The target is a YabP/YqfC family sporulation protein from Bacillota.

Target sequence: MNRFEDSDILTKTAELLDLPMDVVAGLPNLELLGDRQLFLSHHQGILSYSDTAIDVNCGALLVRVRGRGLQLLSMTGDEMRIGGTIEGIELTR

Starting minibinder: PPSPNETEAERNRRVSLAIVRPNVRRFRAQGFTDEQIFASVSAKMKNLGYPVPDADIRRAIAEDAAQ

Structure prediction before any mutation:
Amino acid sequence: MNRFEDSDILTKTAELLDLPMDVVAGLPNLELLGDRQLFLSHHQGILSYSDTAIDVNCGALLVRVRGRGLQLLSMTGDEMRIGGTIEGIELTR
Amino acid sequence: PPSPNETEAERNRRVSLAIVRPNVRRFRAQGFTDEQIFASVSAKMKNLGYPVPDADIRRAIAEDAAQ
Repeated sequence: MNRFEDSDILTKTAELLDLPMDVVAGLPNLELLGDRQLFLSHHQGILSYSDTAIDVNCGALLVRVRGRGLQLLSMTGDEMRIGGTIEGIELTR
Repeated sequence: PPSPNETEAERNRRVSLAIVRPNVRRFRAQGFTDEQIFASVSAKMKNLGYPVPDADIRRAIAEDAAQ
């Protein structure tokens, strides 16, 4: 008889699925301010940089920012902010 | 295009120069002198965590002026 345990498991699974992605270690968190700025956390550095495309290593994911007039506005060892006109973001494994 | 055998140091230099060049163009378009461009780009690159040797910045400034 495991109905009580089954209910506990479903509740814990739902709670886990509701966790913000930025608390899951090793995954990036991306925040857009319209199409003008991208805030990105948990990066591992820039792989390629141009005014039309910036490729960022995020460990398990490669993040490609496409657009026009792209520039790096600020960067720390964990966070970066990219400005310009953002036309697309591609996530690949 | 980057070499498939590019080291991390070679990548960091390629990326840092790819950041420097448009900043040189931008400051020059704003009327900065070469000395002002050098100081502004050097400070910006240090703030971004991509310090660039003085010689590379001066070379980028000279290359931009030749266009």

Every structure and outcome here is a computer prediction, and none comes from a lab measurement.

## Mutant 1

V15->I/A18->I/R26->Y is expected to be a much weaker binder than the starting design. All three positions lie in the binder's first helix, where V15 rests against the target's I46, A18 meets its Y49 and R26 grazes its Q71. The mutant has no reliable placement, perhaps because two larger, branched side chains crowd a close fit.

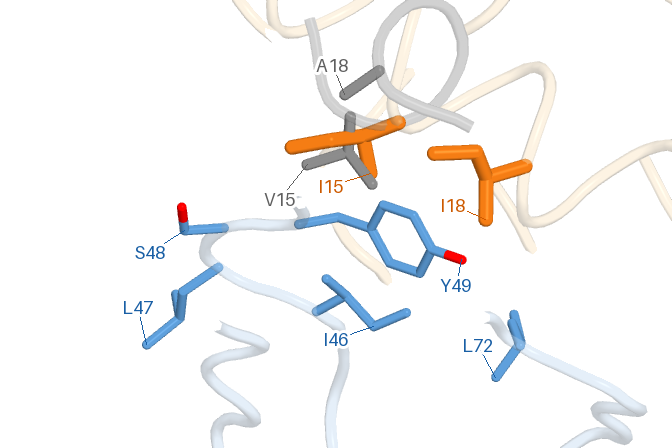
V15->I/A18->I near the target's I46, L47 and Y49, with old side chains in gray, new ones in orange and target residues in blue. Each close-up shows one of several predicted models, with close polar atoms joined by dashes; a bond that most other predictions lack is treated as absent in the text.

## Mutant 2

V15->G/R26->S brings a large predicted loss, and the binding position is again uncertain. Glycine removes the side chain that covers the target's I46 and tends to loosen helices, while serine shortens the reach toward its Q71. Either could contribute.

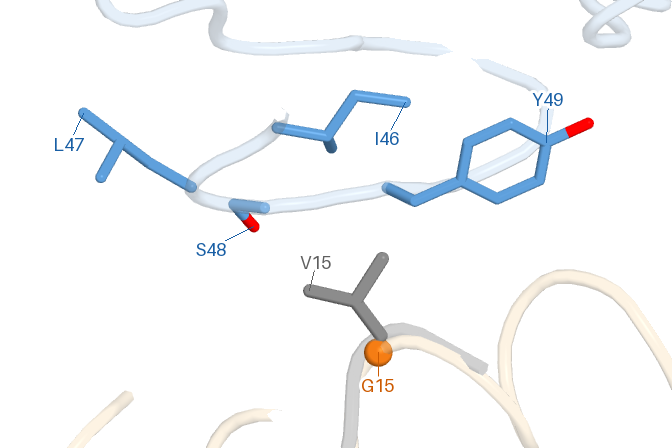
V15->G laid onto the earlier pose, beside the target's I46 and L47.

## Mutant 3

V15->I/A18->L is far inferior by the score, with no dependable complex. R26 is untouched this time, so the trouble appears to lie with one or both of the larger hydrophobic residues facing the target's I46 and Y49.

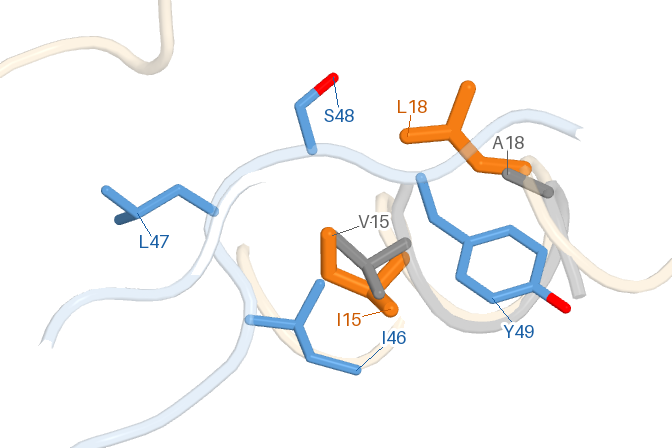
V15->I/A18->L alongside the target's I46 through Y49.

## Mutant 4

A18->Q/R26->Y is expected to help, and it becomes the best design so far. Q18 keeps alanine's contact with the target's Y49 and adds a hydrogen bond to that residue's backbone. Y26 makes no lasting contact. Glutamine is thus the likelier source of the gain, its amide suiting a strand with an available backbone partner, though the replacements are not tested separately.

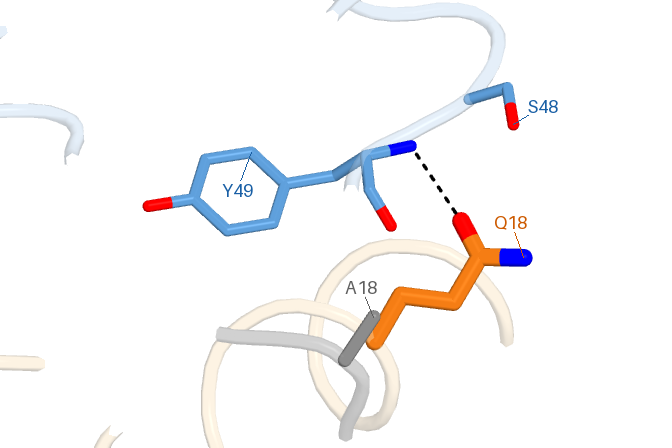
A18->Q next to the target's S48 and Y49.

## Mutant 5

N5->Y/Y26->R/D56->T gives a predicted gain and is carried forward as the best design so far. The restored R26 brushes the target's Q71, while positions 5 (a loop) and 56 (helix 3) stay off the interface.

Other contacts shift. The binder's V15 now reaches the target's L47, its Y50 reaches L72, and its L48 forms a backbone-to-backbone hydrogen bond with M75. In exchange, L48 leaves the target's S74, and the binder's K44 loses a hydrogen bond to Q71. The binder may sit more snugly, but no single replacement can take the credit.

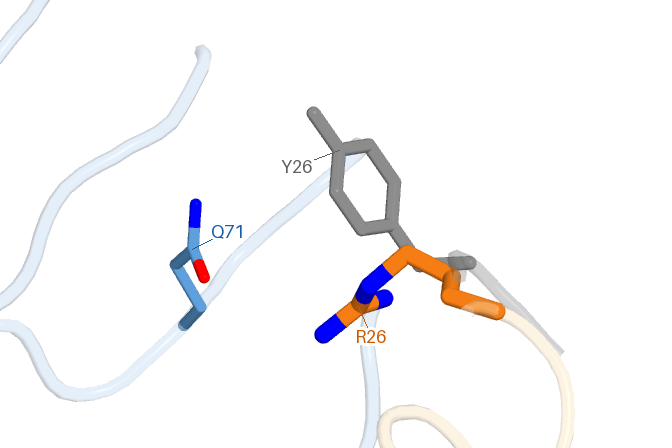
Y26->R near the target's Q71.

## Mutant 6

F32->M/Y50->F is expected to hurt. Both are loop positions, and 32 stays clear of the target. Without tyrosine's hydroxyl, residue 50 keeps the target's M75 but loses its L72. The surrounding contacts also revert to their arrangement before mutant 5, giving up the backbone bond to M75.

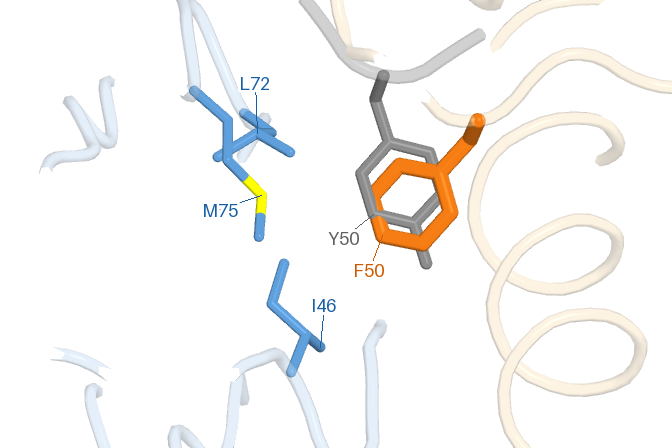
Y50->F among the target's I46, L72 and M75.

## Mutant 7

P22->V/S40->A/Y50->F leaves predicted binding about level, so the best design so far stands. F50 again loses the target's L72, and the backbone bond to M75 goes too. However, V22 in helix 1 gains the target's Y49 and S50, and the binder's K44 hydrogen-bonds to the L72 backbone, which may compensate. Position 40 remains off the interface.

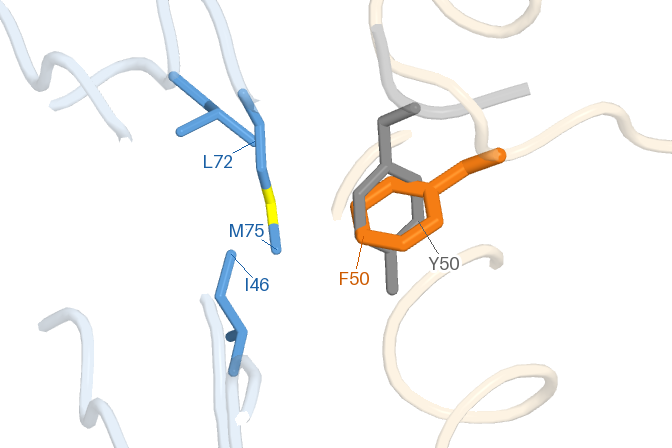
Y50->F with the target's I46, L72 and M75.

## Mutant 8

R11->L/Q18->M/G49->Y produces a steep predicted loss and no trustworthy pose. The binder's R11 normally lies against the target's L47, and its loop residue G49 skims M75. Methionine cannot reproduce the Q18 hydrogen bond, and tyrosine may strain a loop built around glycine, so there are several suspects.

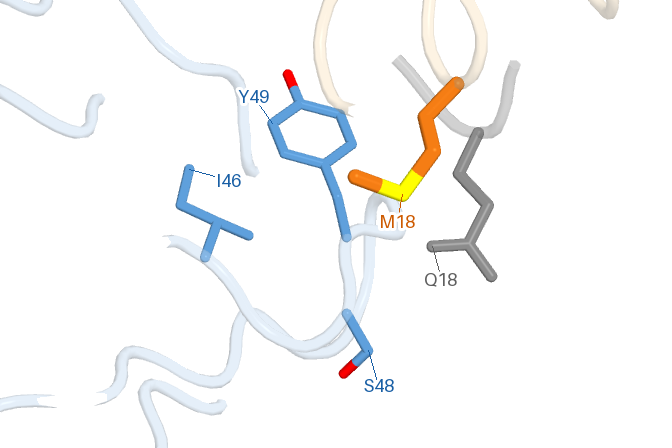
Q18->M near the target's I46, S48 and Y49.

## Mutant 9

With R11->L/I19->M/K44->S, the design is expected to be a far weaker binder, and its placement is unresolved. The replacements alter helix 1's contacts with the target's L47 and Y49, plus helix 2's light touch on Q71. Leucine and methionine are both hydrophobic, which suggests that this property alone may not suffice here.

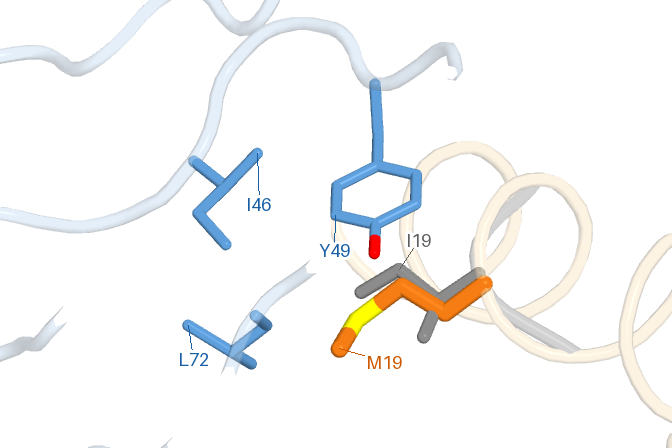
I19->M laid onto the earlier pose, near the target's I46, Y49 and L72.

## Mutant 10

Q18->A/S42->A/Y50->F is expected to hurt badly. A18 still meets the target's Y49 but cannot make glutamine's hydrogen bond. F50 trades the target's L72 for I46, and the binder's V15 loses L47. Position 42 makes no contact either way. The drop exceeds those of the earlier F50 mutants, which is consistent with an important role for Q18.

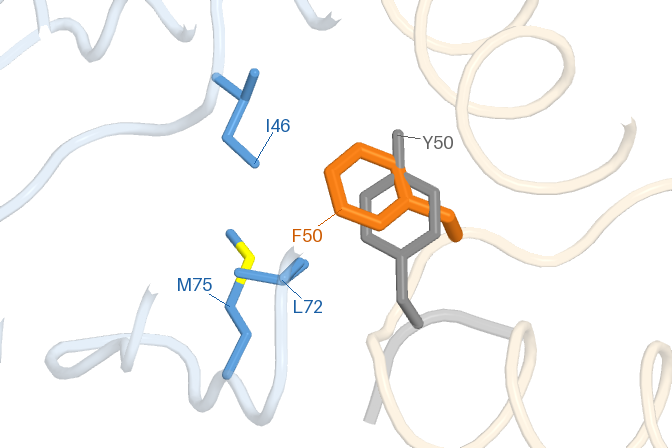
Y50->F with the old binder laid onto the new pose, by the target's I46, L72 and M75.

## Mutant 11

By the score, Q18->L/R26->Y/K44->R is greatly inferior, and no convincing complex emerges. R26 and K44 only graze the target's Q71, and Y26 was compatible with a gain in mutant 4. Suspicion therefore falls mainly on leucine, which has no polar tip for the target's Y49 backbone.

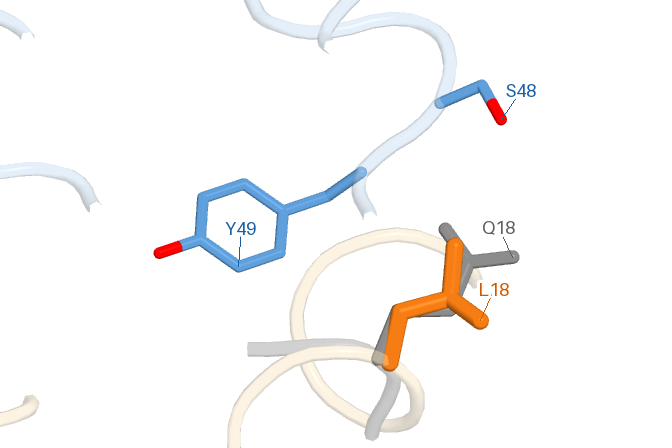
Q18->L laid onto the earlier pose, beside the target's S48 and Y49.

## Mutant 12

R14->N/L48->K leads to a large predicted loss. In helix 1, the shorter asparagine loses arginine's hydrogen bond to the target's L47 backbone. In helix 2, K48 keeps the backbone bond to the target's M75, meets L73 and hydrogen-bonds to the L72 backbone, but gives up leucine's hydrophobic contact with L72. The new contacts apparently do not cover the losses.

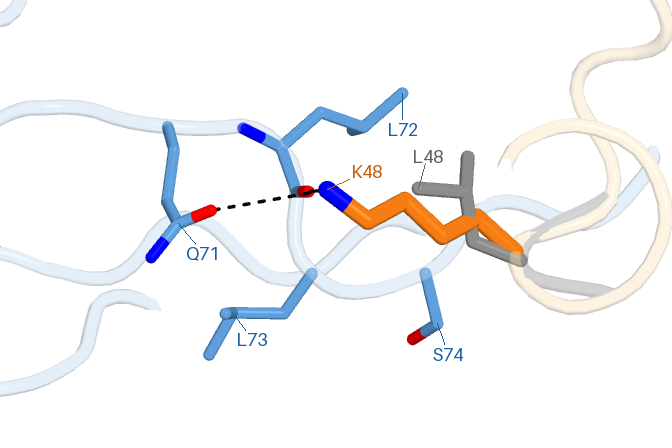
L48->K along the target's Q71 through S74.

## Mutant 13

P22->V/R25->K makes little predicted difference and is not kept. V22 reaches the target's Y49, S50 and D51, while position 25 touches nothing steadily. The binder's R26 and K44 gain hydrogen bonds to the target's Q71 and L72, and its L48 regains S74. Against that, the M75 backbone bond and the binder's Y50 contact with L72 disappear, so the changes seem to cancel.

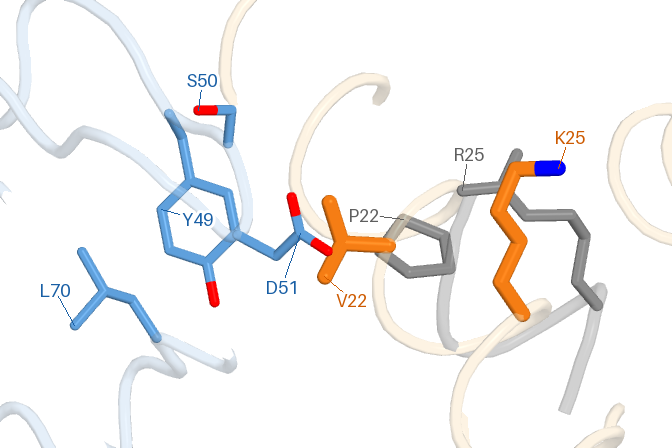
P22->V/R25->K near the target's Y49, S50 and D51.

## Mutant 14

P22->V/N23->A is roughly tied by the score and is also set aside. Position 23 makes no contact, and the previous trade repeats, except that the binder's R26 bonds to the target's G69 backbone. All three V22 mutants extend the interface while losing the M75 backbone bond, with no net predicted benefit.

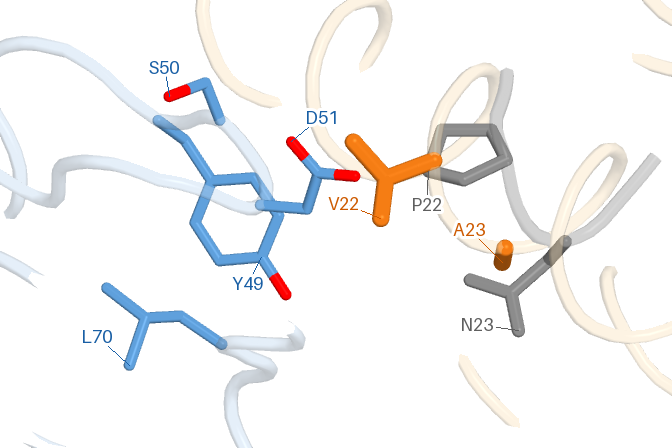
P22->V/N23->A beside the target's Y49, S50 and D51.

## Mutant 15

R11->K/Y50->F is expected to be a much weaker binder. Lysine keeps the positive charge but leaves the target's L47 and only brushes I46. The other contacts shift much as in mutant 6, yet the loss is larger. This hints that arginine's length and flat tip matter at position 11.

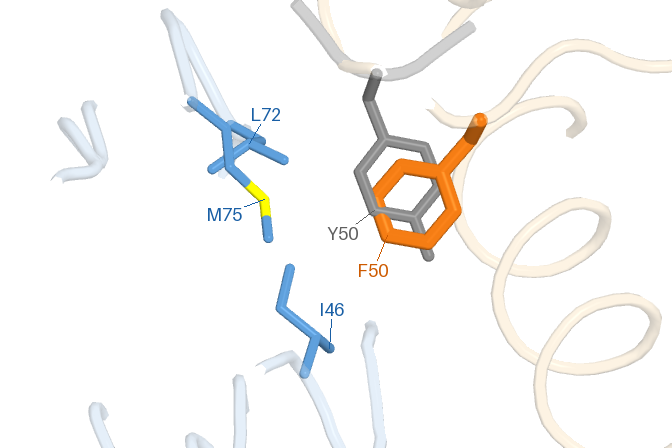
Y50->F facing the target's I46, L72 and M75.

## Mutant 16

R11->M/L48->A/Y50->H carries a heavy predicted loss, with no well-defined binding position. It changes the residue covering the target's L47 and both of those covering L72. Alanine is much smaller than leucine and histidine more polar than tyrosine, so hydrophobic contact probably suffers.

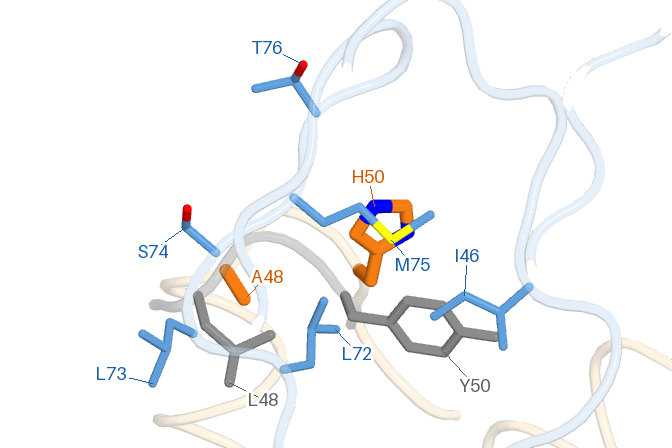
L48->A/Y50->H laid onto the earlier pose, near the target's I46, L72 and M75.

## Mutant 17

V15->Y/Y50->A is expected to hurt severely, and the mutant cannot be placed with confidence. Tyrosine may be too bulky for valine's spot against the target's I46 and L47, while alanine removes the ring that spans its L72 and M75.

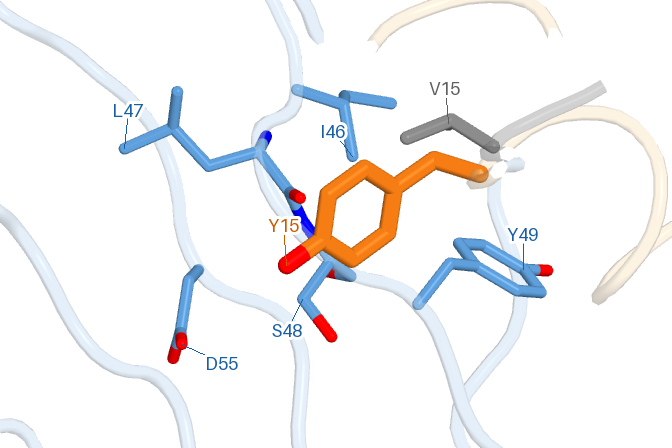
V15->Y laid onto the earlier pose, by the target's I46, L47 and Y49.

## Mutant 18

V15->P/R26->F/G49->N is far inferior by the score and yields no reliable pose. Proline likely distorts helix 1 just where it meets the target's I46 and L47. The other replacements alter light contacts with its Q71 and M75, and their share of the loss is unknown.

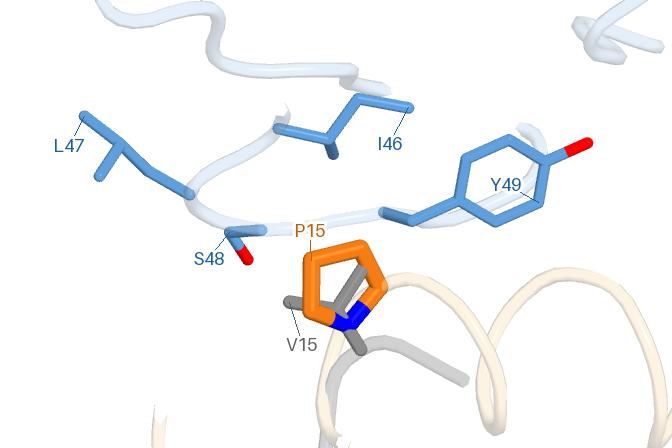
V15->P laid onto the earlier pose, alongside the target's I46 through Y49.

## What the target wants

The best design overall is mutant 5, which differs from the start by N5->Y/A18->Q/D56->T. It is expected to be a much stronger binder, and its interface is predicted with confidence.

Final sequence: PPSPYETEAERNRRVSLQIVRPNVRRFRAQGFTDEQIFASVSAKMKNLGYPVPDATIRRAIAEDAAQ

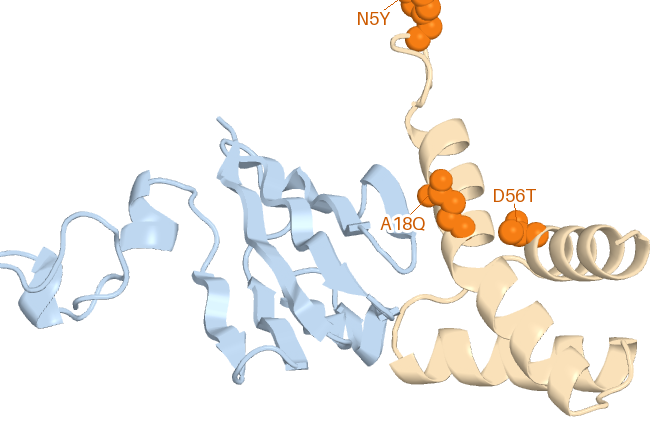
The final complex, with the target in pale blue, the binder in pale orange and side chains that differ from the start as orange spheres.

The predictions favor covering two stretches of the target with hydrophobic contacts and hydrogen bonds to their backbone. Along the target's I46 to Y49, the binder's first helix supplies a long R11 against L47, a compact V15 over I46 and L47, and a hydrophobic I19 against Y49. Its R14 and Q18 have the reach and polar tips to bond to the L47 and Y49 backbones. Along the target's L72 to M75, the predictions favor the binder's L48, which covers L72 and pairs with the M75 backbone, and the ring of Y50 across both residues.

They disfavor resizing V15, replacing R11, shortening R14, putting a purely hydrophobic residue at 18, or making L48 small or charged. Phenylalanine at 50 at best breaks even, as do extra contacts from position 22. Because every mutant combines replacements, these preferences are inferred from patterns rather than isolated one by one.